Biochemist: The target is a phage tail terminator family protein from Clostridium, possibly just one domain: MVAYNDIRNAFKTIITENYNGIPIYDESIQQGFKAPAFFMQLIPINGERENKNSKSRLMMMDVQYFPKDNSTDDAFDVVDGLENLFRDSIDVNGRSLKLEYTQYQTEYDGTGIVLHFNIFINYFELIREEPTGETASEVIVKGV

The starting design is a 64-residue minibinder: MSKKEVLEEIAKQAAKKGFKPEQIQELTEPVKKEFPGISNKDIIKILAYLMPVIFEFQRELRRQ

Folding the sequences together gives this model.
């Protein structure tokens, strides 16, 4: 099984390894953080039961980047880098999760440029049923 | 109302509220209501269409 925190940690590890020295924030820990910086938020979107034993999960990873000196060139360098890192799949706990779609946009937040890099993840998860062996054991004892 | 017209109305309403990607769940709810039984792959396709349209509407509103 793949937990949401395992997915988030996998993204964090990849970004840290490729952008060493740039801090990654989640949950907006402090005011007045200094660029360059990343912010990450994994957002669940939808879950569907596909059958008795499986469900699908849809989520979006929102990677925000605050470029050094409000540099547009820096922001586009990061777009190119993130597109290369998150082109096809991400390994999470030995499982390769497909990255279905990526999108970016830049916005001005009143103090500077913010890059949003959005990654859509859709994968299947097995639904673990309660053990029937335990229930069968109880029924046999009670039936006696 | 056509499927495209429904999606454009959803985009206009999101843009008027000042949509940010962090609010993707709120964008998805009206999509699921208008298209019951929609698959996750089709949700992705619709969101991929809606997000650029929303940002363009927001840019237009900021020019006023």
């Amino acid at each position: 099984m793949v937990a949401y925190n395992d997915i988030r940690n996998a993204f964090k590890t990849i970004i840290t390894e490729n952008y060493n020295g740039i801090p990654i924030y989640d949950e907006s820990i402090q005011q007045g953080f200094k660029a360059p910086a990343f912010f990450m938020q994994l957002i669940p979107i939808n879950g569907e039961r596909e059958n008795k034993n499986s469900k699908s999960r849809l989520m979006m990873m929102d990677v925000q980047y605050f470029p050094k000196d409000n540099s547009t060139d820096d922001a586009f360098d990061v777009v190119d880098g993130l597109e290369n890192l998150f082109r096809d799949s991400i390994d999470v706990n030995g499982r390769s999760l497909k990255l279905e779609y990526t999108q970016y946009q830049t916005e001005y937040d009143g103090t500077g440029i913010v890059l949003h890099f959005n990654i859509f993840i859709n994968y299947f998860e097995l639904i673990r049923e309660e053990p029937t062996g335990e229930t069968a054991s109880e029924v046999i004892v009670k039936g006696v | 109302m056509s499927k495209k017209e429904v999606l454009e109305e959803i985009a206009k309403q999101a843009a008027k509220k000042g949509f940010k990607p962090e609010q993707i769940q709120e964008l998805t709810e009206p999509v699921k209501k208008e298209f019951p039984g929609i698959s996750n792959k089709d949700i992705i396709k619709i969101l991929a269409y809606l997000m650029p349209v929303i940002f363009e509407f927001q840019r237009e509103l900021r020019r006023q």

How does it sit?

Structural biologist: Every structure and outcome here is computed, and none is measured. Two binder helices lie across the target's strands. From helix 2, Pro21 rests on target His116 and Asn118, while Ile24, Gln25 and Thr28 cover the area around target Ile43 and Ile45. From helix 3, Asn40 hydrogen-bonds to the target, and Ile43, Ile44, Leu47 and Met51 spread over target Leu58 and Phe120.

Biochemist: What does the binder substitution I24L do?

Structural biologist: Predicted binding is about the same. Leucine packs against target Ile43, Ile45 and Met60 just as isoleucine does, so this greasy patch seems to accept either shape. The working design, meaning the best so far, keeps Ile24.

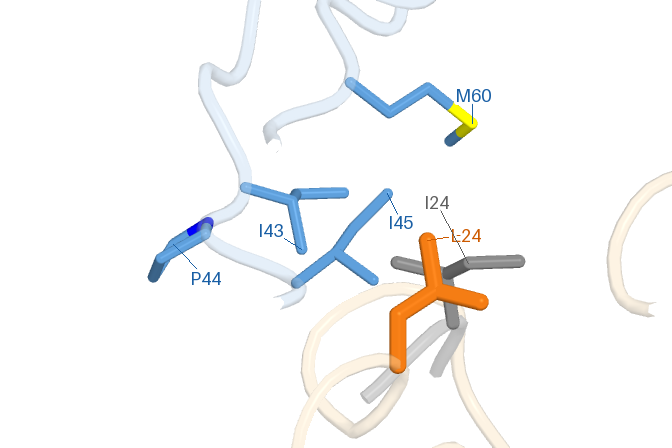
I24L beside target Ile43, Ile45 and Met60, with the old side chain gray, the new one orange and target residues blue. Here and below, any dashes link polar atoms that lie close in one sampled model; the text goes by what most predictions agree on, which may be fewer bonds.

Biochemist: And N40F?

Structural biologist: This mutant is far less likely to bind, by the model. Binder Asn40 hydrogen-bonds to target Asn46, Ser56 and Asn122. A phenyl ring cannot make those bonds, which may explain the result, though there is no reliable pose to inspect.

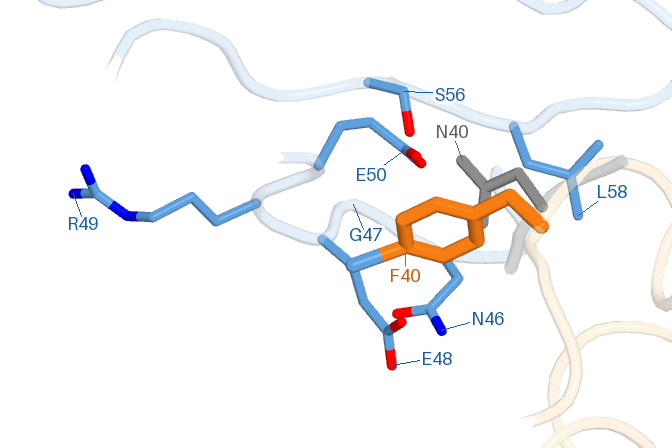
N40F near target Asn46, Ser56 and Leu58.

Biochemist: What about E22D with I24V?

Structural biologist: Predicted binding hardly changes, and neither is kept. Valine holds the same hydrophobic partners as binder Ile24. Aspartate gives up Glu22's hydrogen bond to target Gln64 but also avoids the like charge of target Asp62, so those effects may cancel.

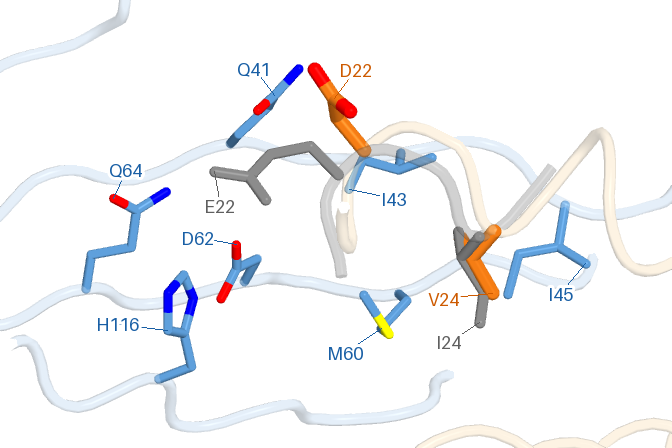
I24V and E22D near target Ile43, Ile45, Asp62 and Gln64.

Biochemist: How does I24E with I44M fare?

Structural biologist: Predicted binding is far weaker, and the placement is uncertain. Burying a carboxylate against target Ile43, Ile45 and Met60 would probably be costly. But methionine also replaces binder Ile44, which packs on target Leu58, Glu100 and Asn122, so either substitution could contribute.

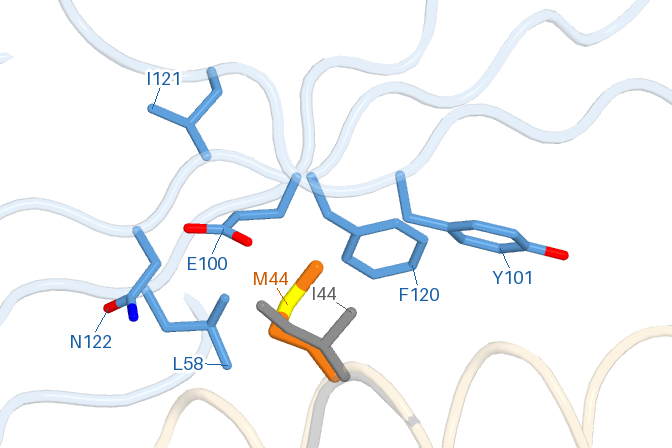
I44M laid onto the earlier design's pose, near target Leu58, Glu100 and Asn122.

Biochemist: And I24T with K32R?

Structural biologist: By the model, it is less likely to bind. The pose shifts, and of Ile24's partners, the more polar threonine keeps only target Ile45. Arginine trades binder Lys32's hydrogen bond to target Asn46 for a salt bridge with target Glu48. Lost hydrophobic packing is a plausible cause, but it isn't isolated.

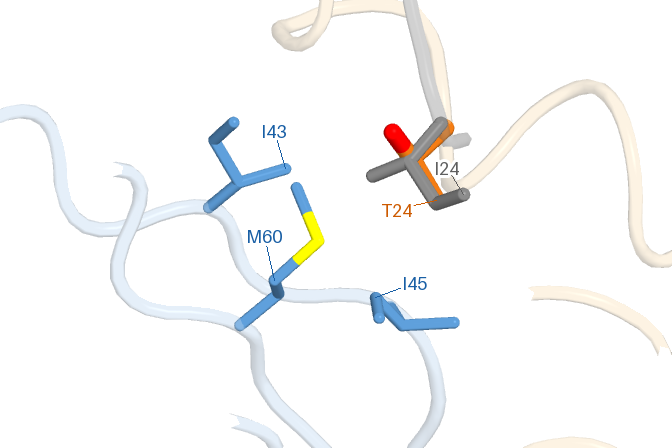
I24T beside target Ile43, Ile45 and Met60.

Biochemist: What happens with K41T and M51Y?

Structural biologist: Predicted binding is weaker. Binder position 41 only grazes the target with either residue. Tyr51 hydrogen-bonds to target Asn118 but loses Met51's packing on target Phe120, perhaps because a rigid ring fits less readily.

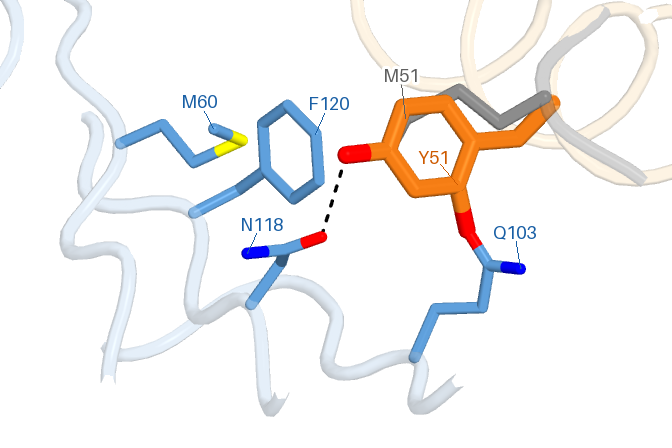
M51Y near target Gln103, Asn118 and Phe120.

Biochemist: What about N40R?

Structural biologist: The mutant is less likely to bind, by the model. Arginine still hydrogen-bonds to target Ser56 and Asn122 and reaches the backbone of target Arg57, but loses target Asn46. Binder Ile24 and Gln25 also slip off target Ile43. Taken with N40F, this suggests the site suits a compact polar side chain.

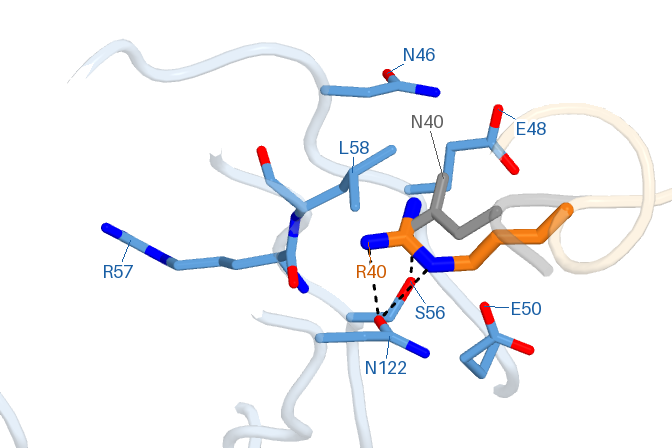
N40R among target Asn46, Ser56, Arg57 and Asn122.

Biochemist: And Q25I with I44T?

Structural biologist: Predicted binding comes out weaker. Ile25 rests on target Ile45 but cannot make glutamine's hydrogen bond to the backbone of target Pro44. Thr44 touches target Tyr101 and Phe120 but leaves target Leu58 and Asn122. Either loss could matter.

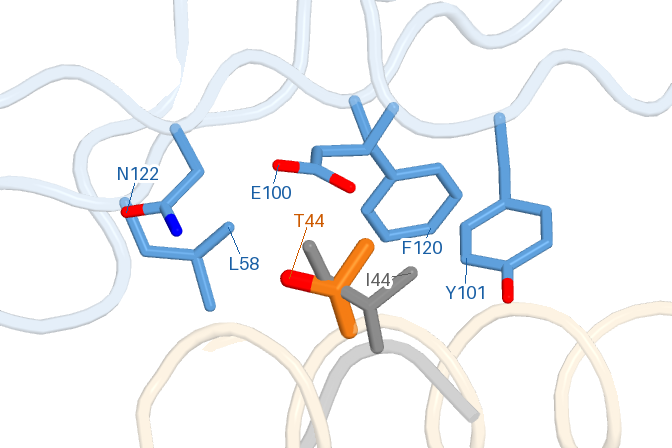
I44T near target Leu58, Tyr101 and Phe120.

Biochemist: How about P21K with K41R?

Structural biologist: It is less likely to bind, by the model. Binder Lys21 forms a salt bridge with target Asp62 and hydrogen-bonds to target His116 and Asn118. Binder Arg41, where lysine hardly made contact, pairs with target Glu100. These gains don't explain the result, although binder Gln25 loses its bond to the target backbone, and stripping water from charges may be costly.

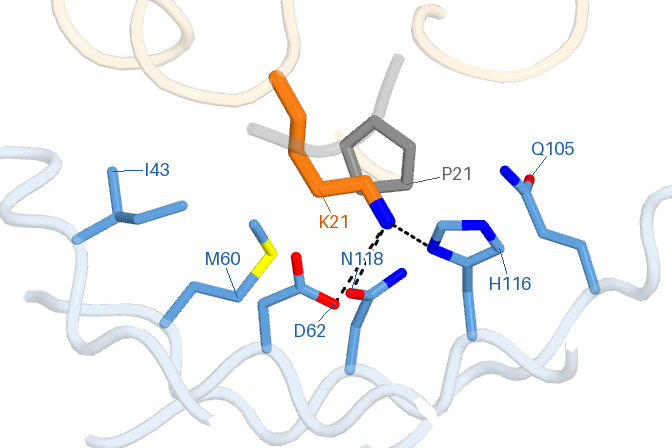
P21K beside target Asp62, His116 and Asn118.

Biochemist: What do Q25F and T28P do?

Structural biologist: Predicted binding is much weaker, with no dependable pose. Phenylalanine cannot supply binder Gln25's hydrogen bond, and proline may distort helix 2 where Thr28 meets target Ile45. Their effects can't be separated.

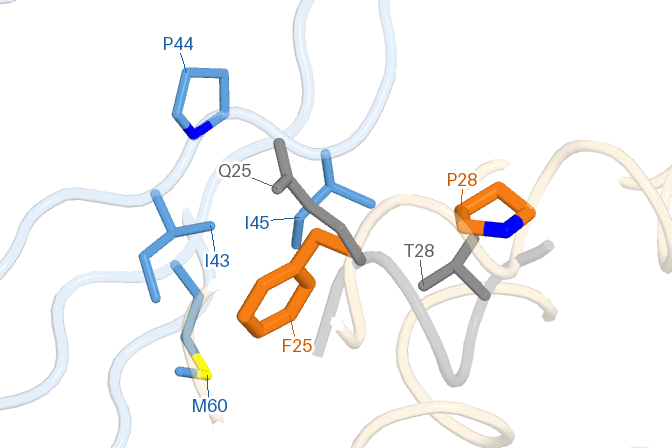
Q25F and T28P near target Ile43, Pro44 and Ile45.

Biochemist: And I38T with L47A?

Structural biologist: By the model, this mutant is far less likely to bind, and its position is unresolved. Binder Ile38, in a loop, only brushes target Glu48, whereas Leu47 packs on target Phe120. Alanine may leave a gap there, though threonine could also unsettle the binder's fold.

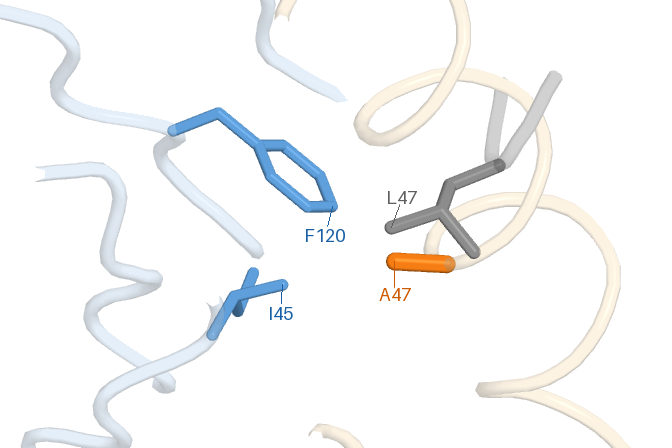
L47A near target Ile45 and Phe120.

Biochemist: What about S39Y with I43H?

Structural biologist: Predicted binding is far weaker, and no trustworthy pose emerges. Binder Ser39 sits in the loop at the interface's edge, while binder Ile43 packs on target Asn46 and Leu58. A polar histidine may suit that leucine poorly, or the bulky tyrosine may crowd the loop.

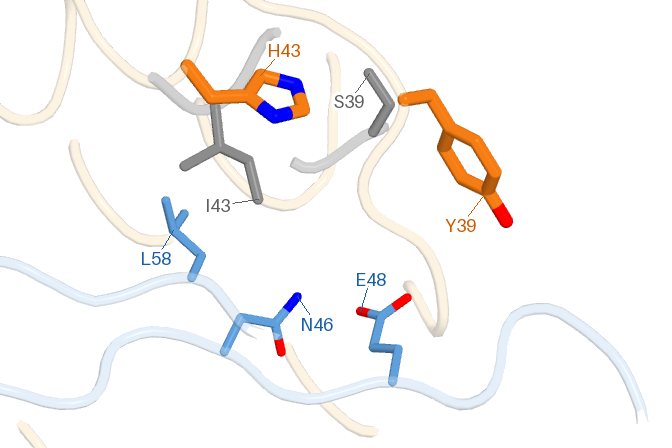
I43H and S39Y near target Asn46, Glu48 and Leu58.

Biochemist: And P21M?

Structural biologist: Predicted binding is stronger, so this becomes the working design. Methionine keeps proline's contacts with target His116 and Asn118 and extends to target Met60 and Asp62. It probably fills that space without bringing a charge, as lysine did. Elsewhere, binder Lys32 pairs with target Glu48, while binder Gln25 loses target Ile43 and its backbone hydrogen bond.

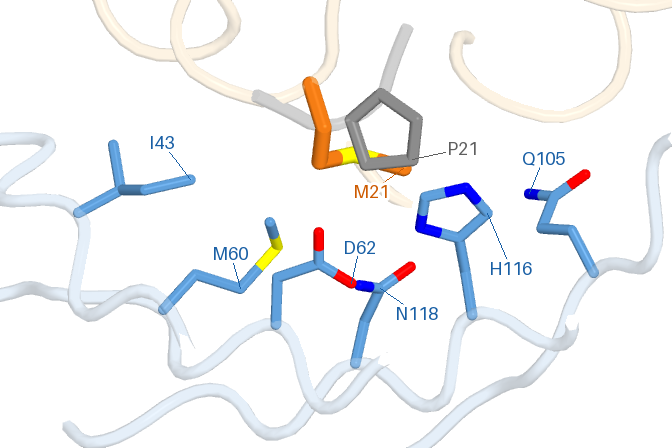
P21M among target Met60, Asp62, His116 and Asn118.

Biochemist: How do E22S and Q25N fare on that background?

Structural biologist: The mutant is more likely to bind, by the model, and both join the working design. Binder position 22 scarcely touches the target before or after. Where Gln25 lay against target Pro44 and Ile45, the shorter Asn25 packs on target Ile43 and restores the bond to Pro44's backbone. Binder Thr28 also gains a bond to the backbone of target Ile45. That suggests a better fit along the strand, though removing Glu22's charge may help too.

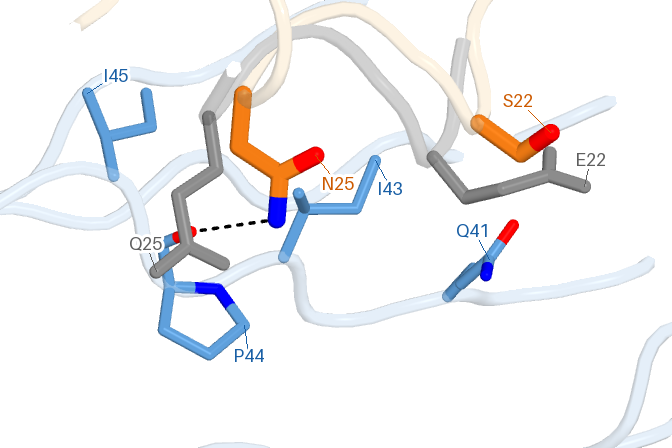
Q25N and E22S near target Gln41, Ile43, Pro44 and Ile45.

Biochemist: What about I44V?

Structural biologist: Predicted binding is essentially unchanged, so binder Ile44 stays. Valine touches the same target residues, Leu58, Glu100, Tyr101 and Phe120, suggesting that isoleucine's extra carbon matters little.

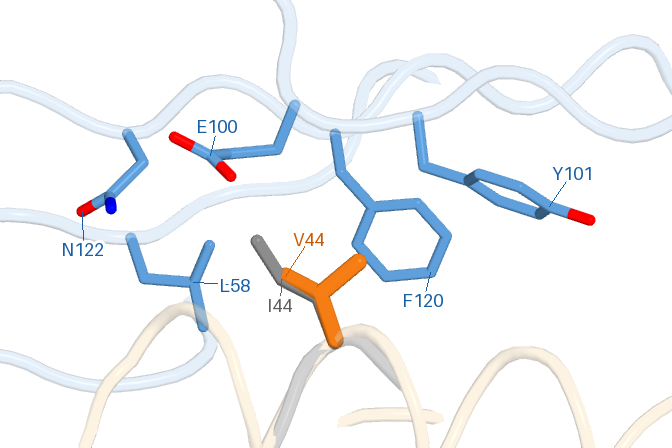
I44V against target Leu58, Glu100, Tyr101 and Phe120.

Biochemist: And M51I with P52Q?

Structural biologist: Predicted binding is stronger, and both are kept. Ile51 leaves methionine's partners, target Met60 and Phe120, for target Gln105. Binder Pro52 made little contact, but Gln52 packs on target Gln103 and Gln105 and hydrogen-bonds to Gln103 and the backbone of target Tyr104. Binder Arg62 also gains a salt bridge with target Glu107. Removing proline may help helix 3 settle, but neither substitution can be credited alone.

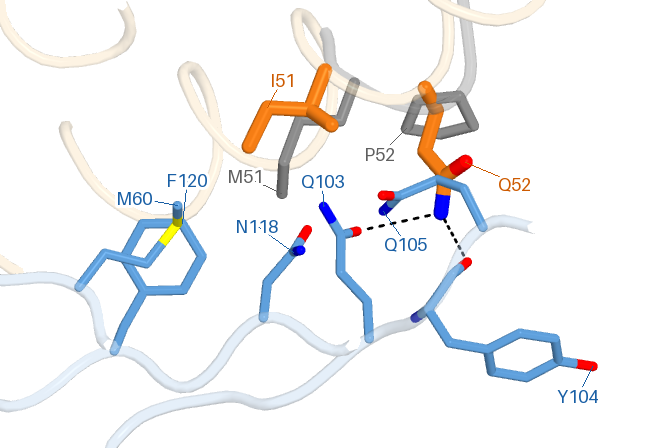
M51I and P52Q near target Gln103, Tyr104, Gln105 and Phe120.

Biochemist: Which design is best overall?

Structural biologist: The one carrying P21M, E22S, Q25N, M51I and P52Q, whose predicted binding is far stronger than the starting design's: MSKKEVLEEIAKQAAKKGFKMSQINELTEPVKKEFPGISNKDIIKILAYLIQVIFEFQRELRRQ

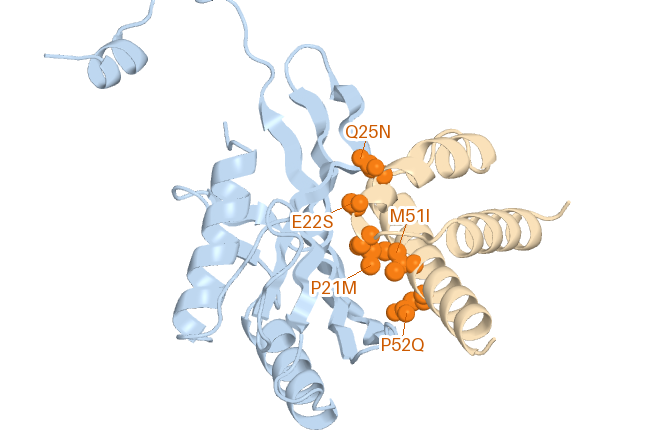
The final complex, with the target pale blue, the binder pale orange and side chains that differ from the start as orange spheres.

Biochemist: So what does this target want from a binder?

Structural biologist: The predictions favor a hydrophobic center with well-placed polar groups around it. Binder position 21 suits methionine, reaching target Met60 and His116. Positions 24 and 44 suit aliphatic residues, with some freedom of shape, and Ile43 and Leu47 cover target Leu58 and Phe120.

Around these, they favor binder Asn40 for its hydrogen bonds, Asn25 and Thr28 along the backbone of target Pro44 and Ile45, and Ile51 with Gln52 against target Gln103 to Gln105.

They disfavor phenylalanine or arginine at binder position 40. On the less certain evidence of paired substitutions, they also argue against polar residues at 24, 43 and 44, hydrophobic ones at 25, proline at 28, alanine at 47 and tyrosine at 51. Extra salt bridges alone do not ensure stronger predicted binding.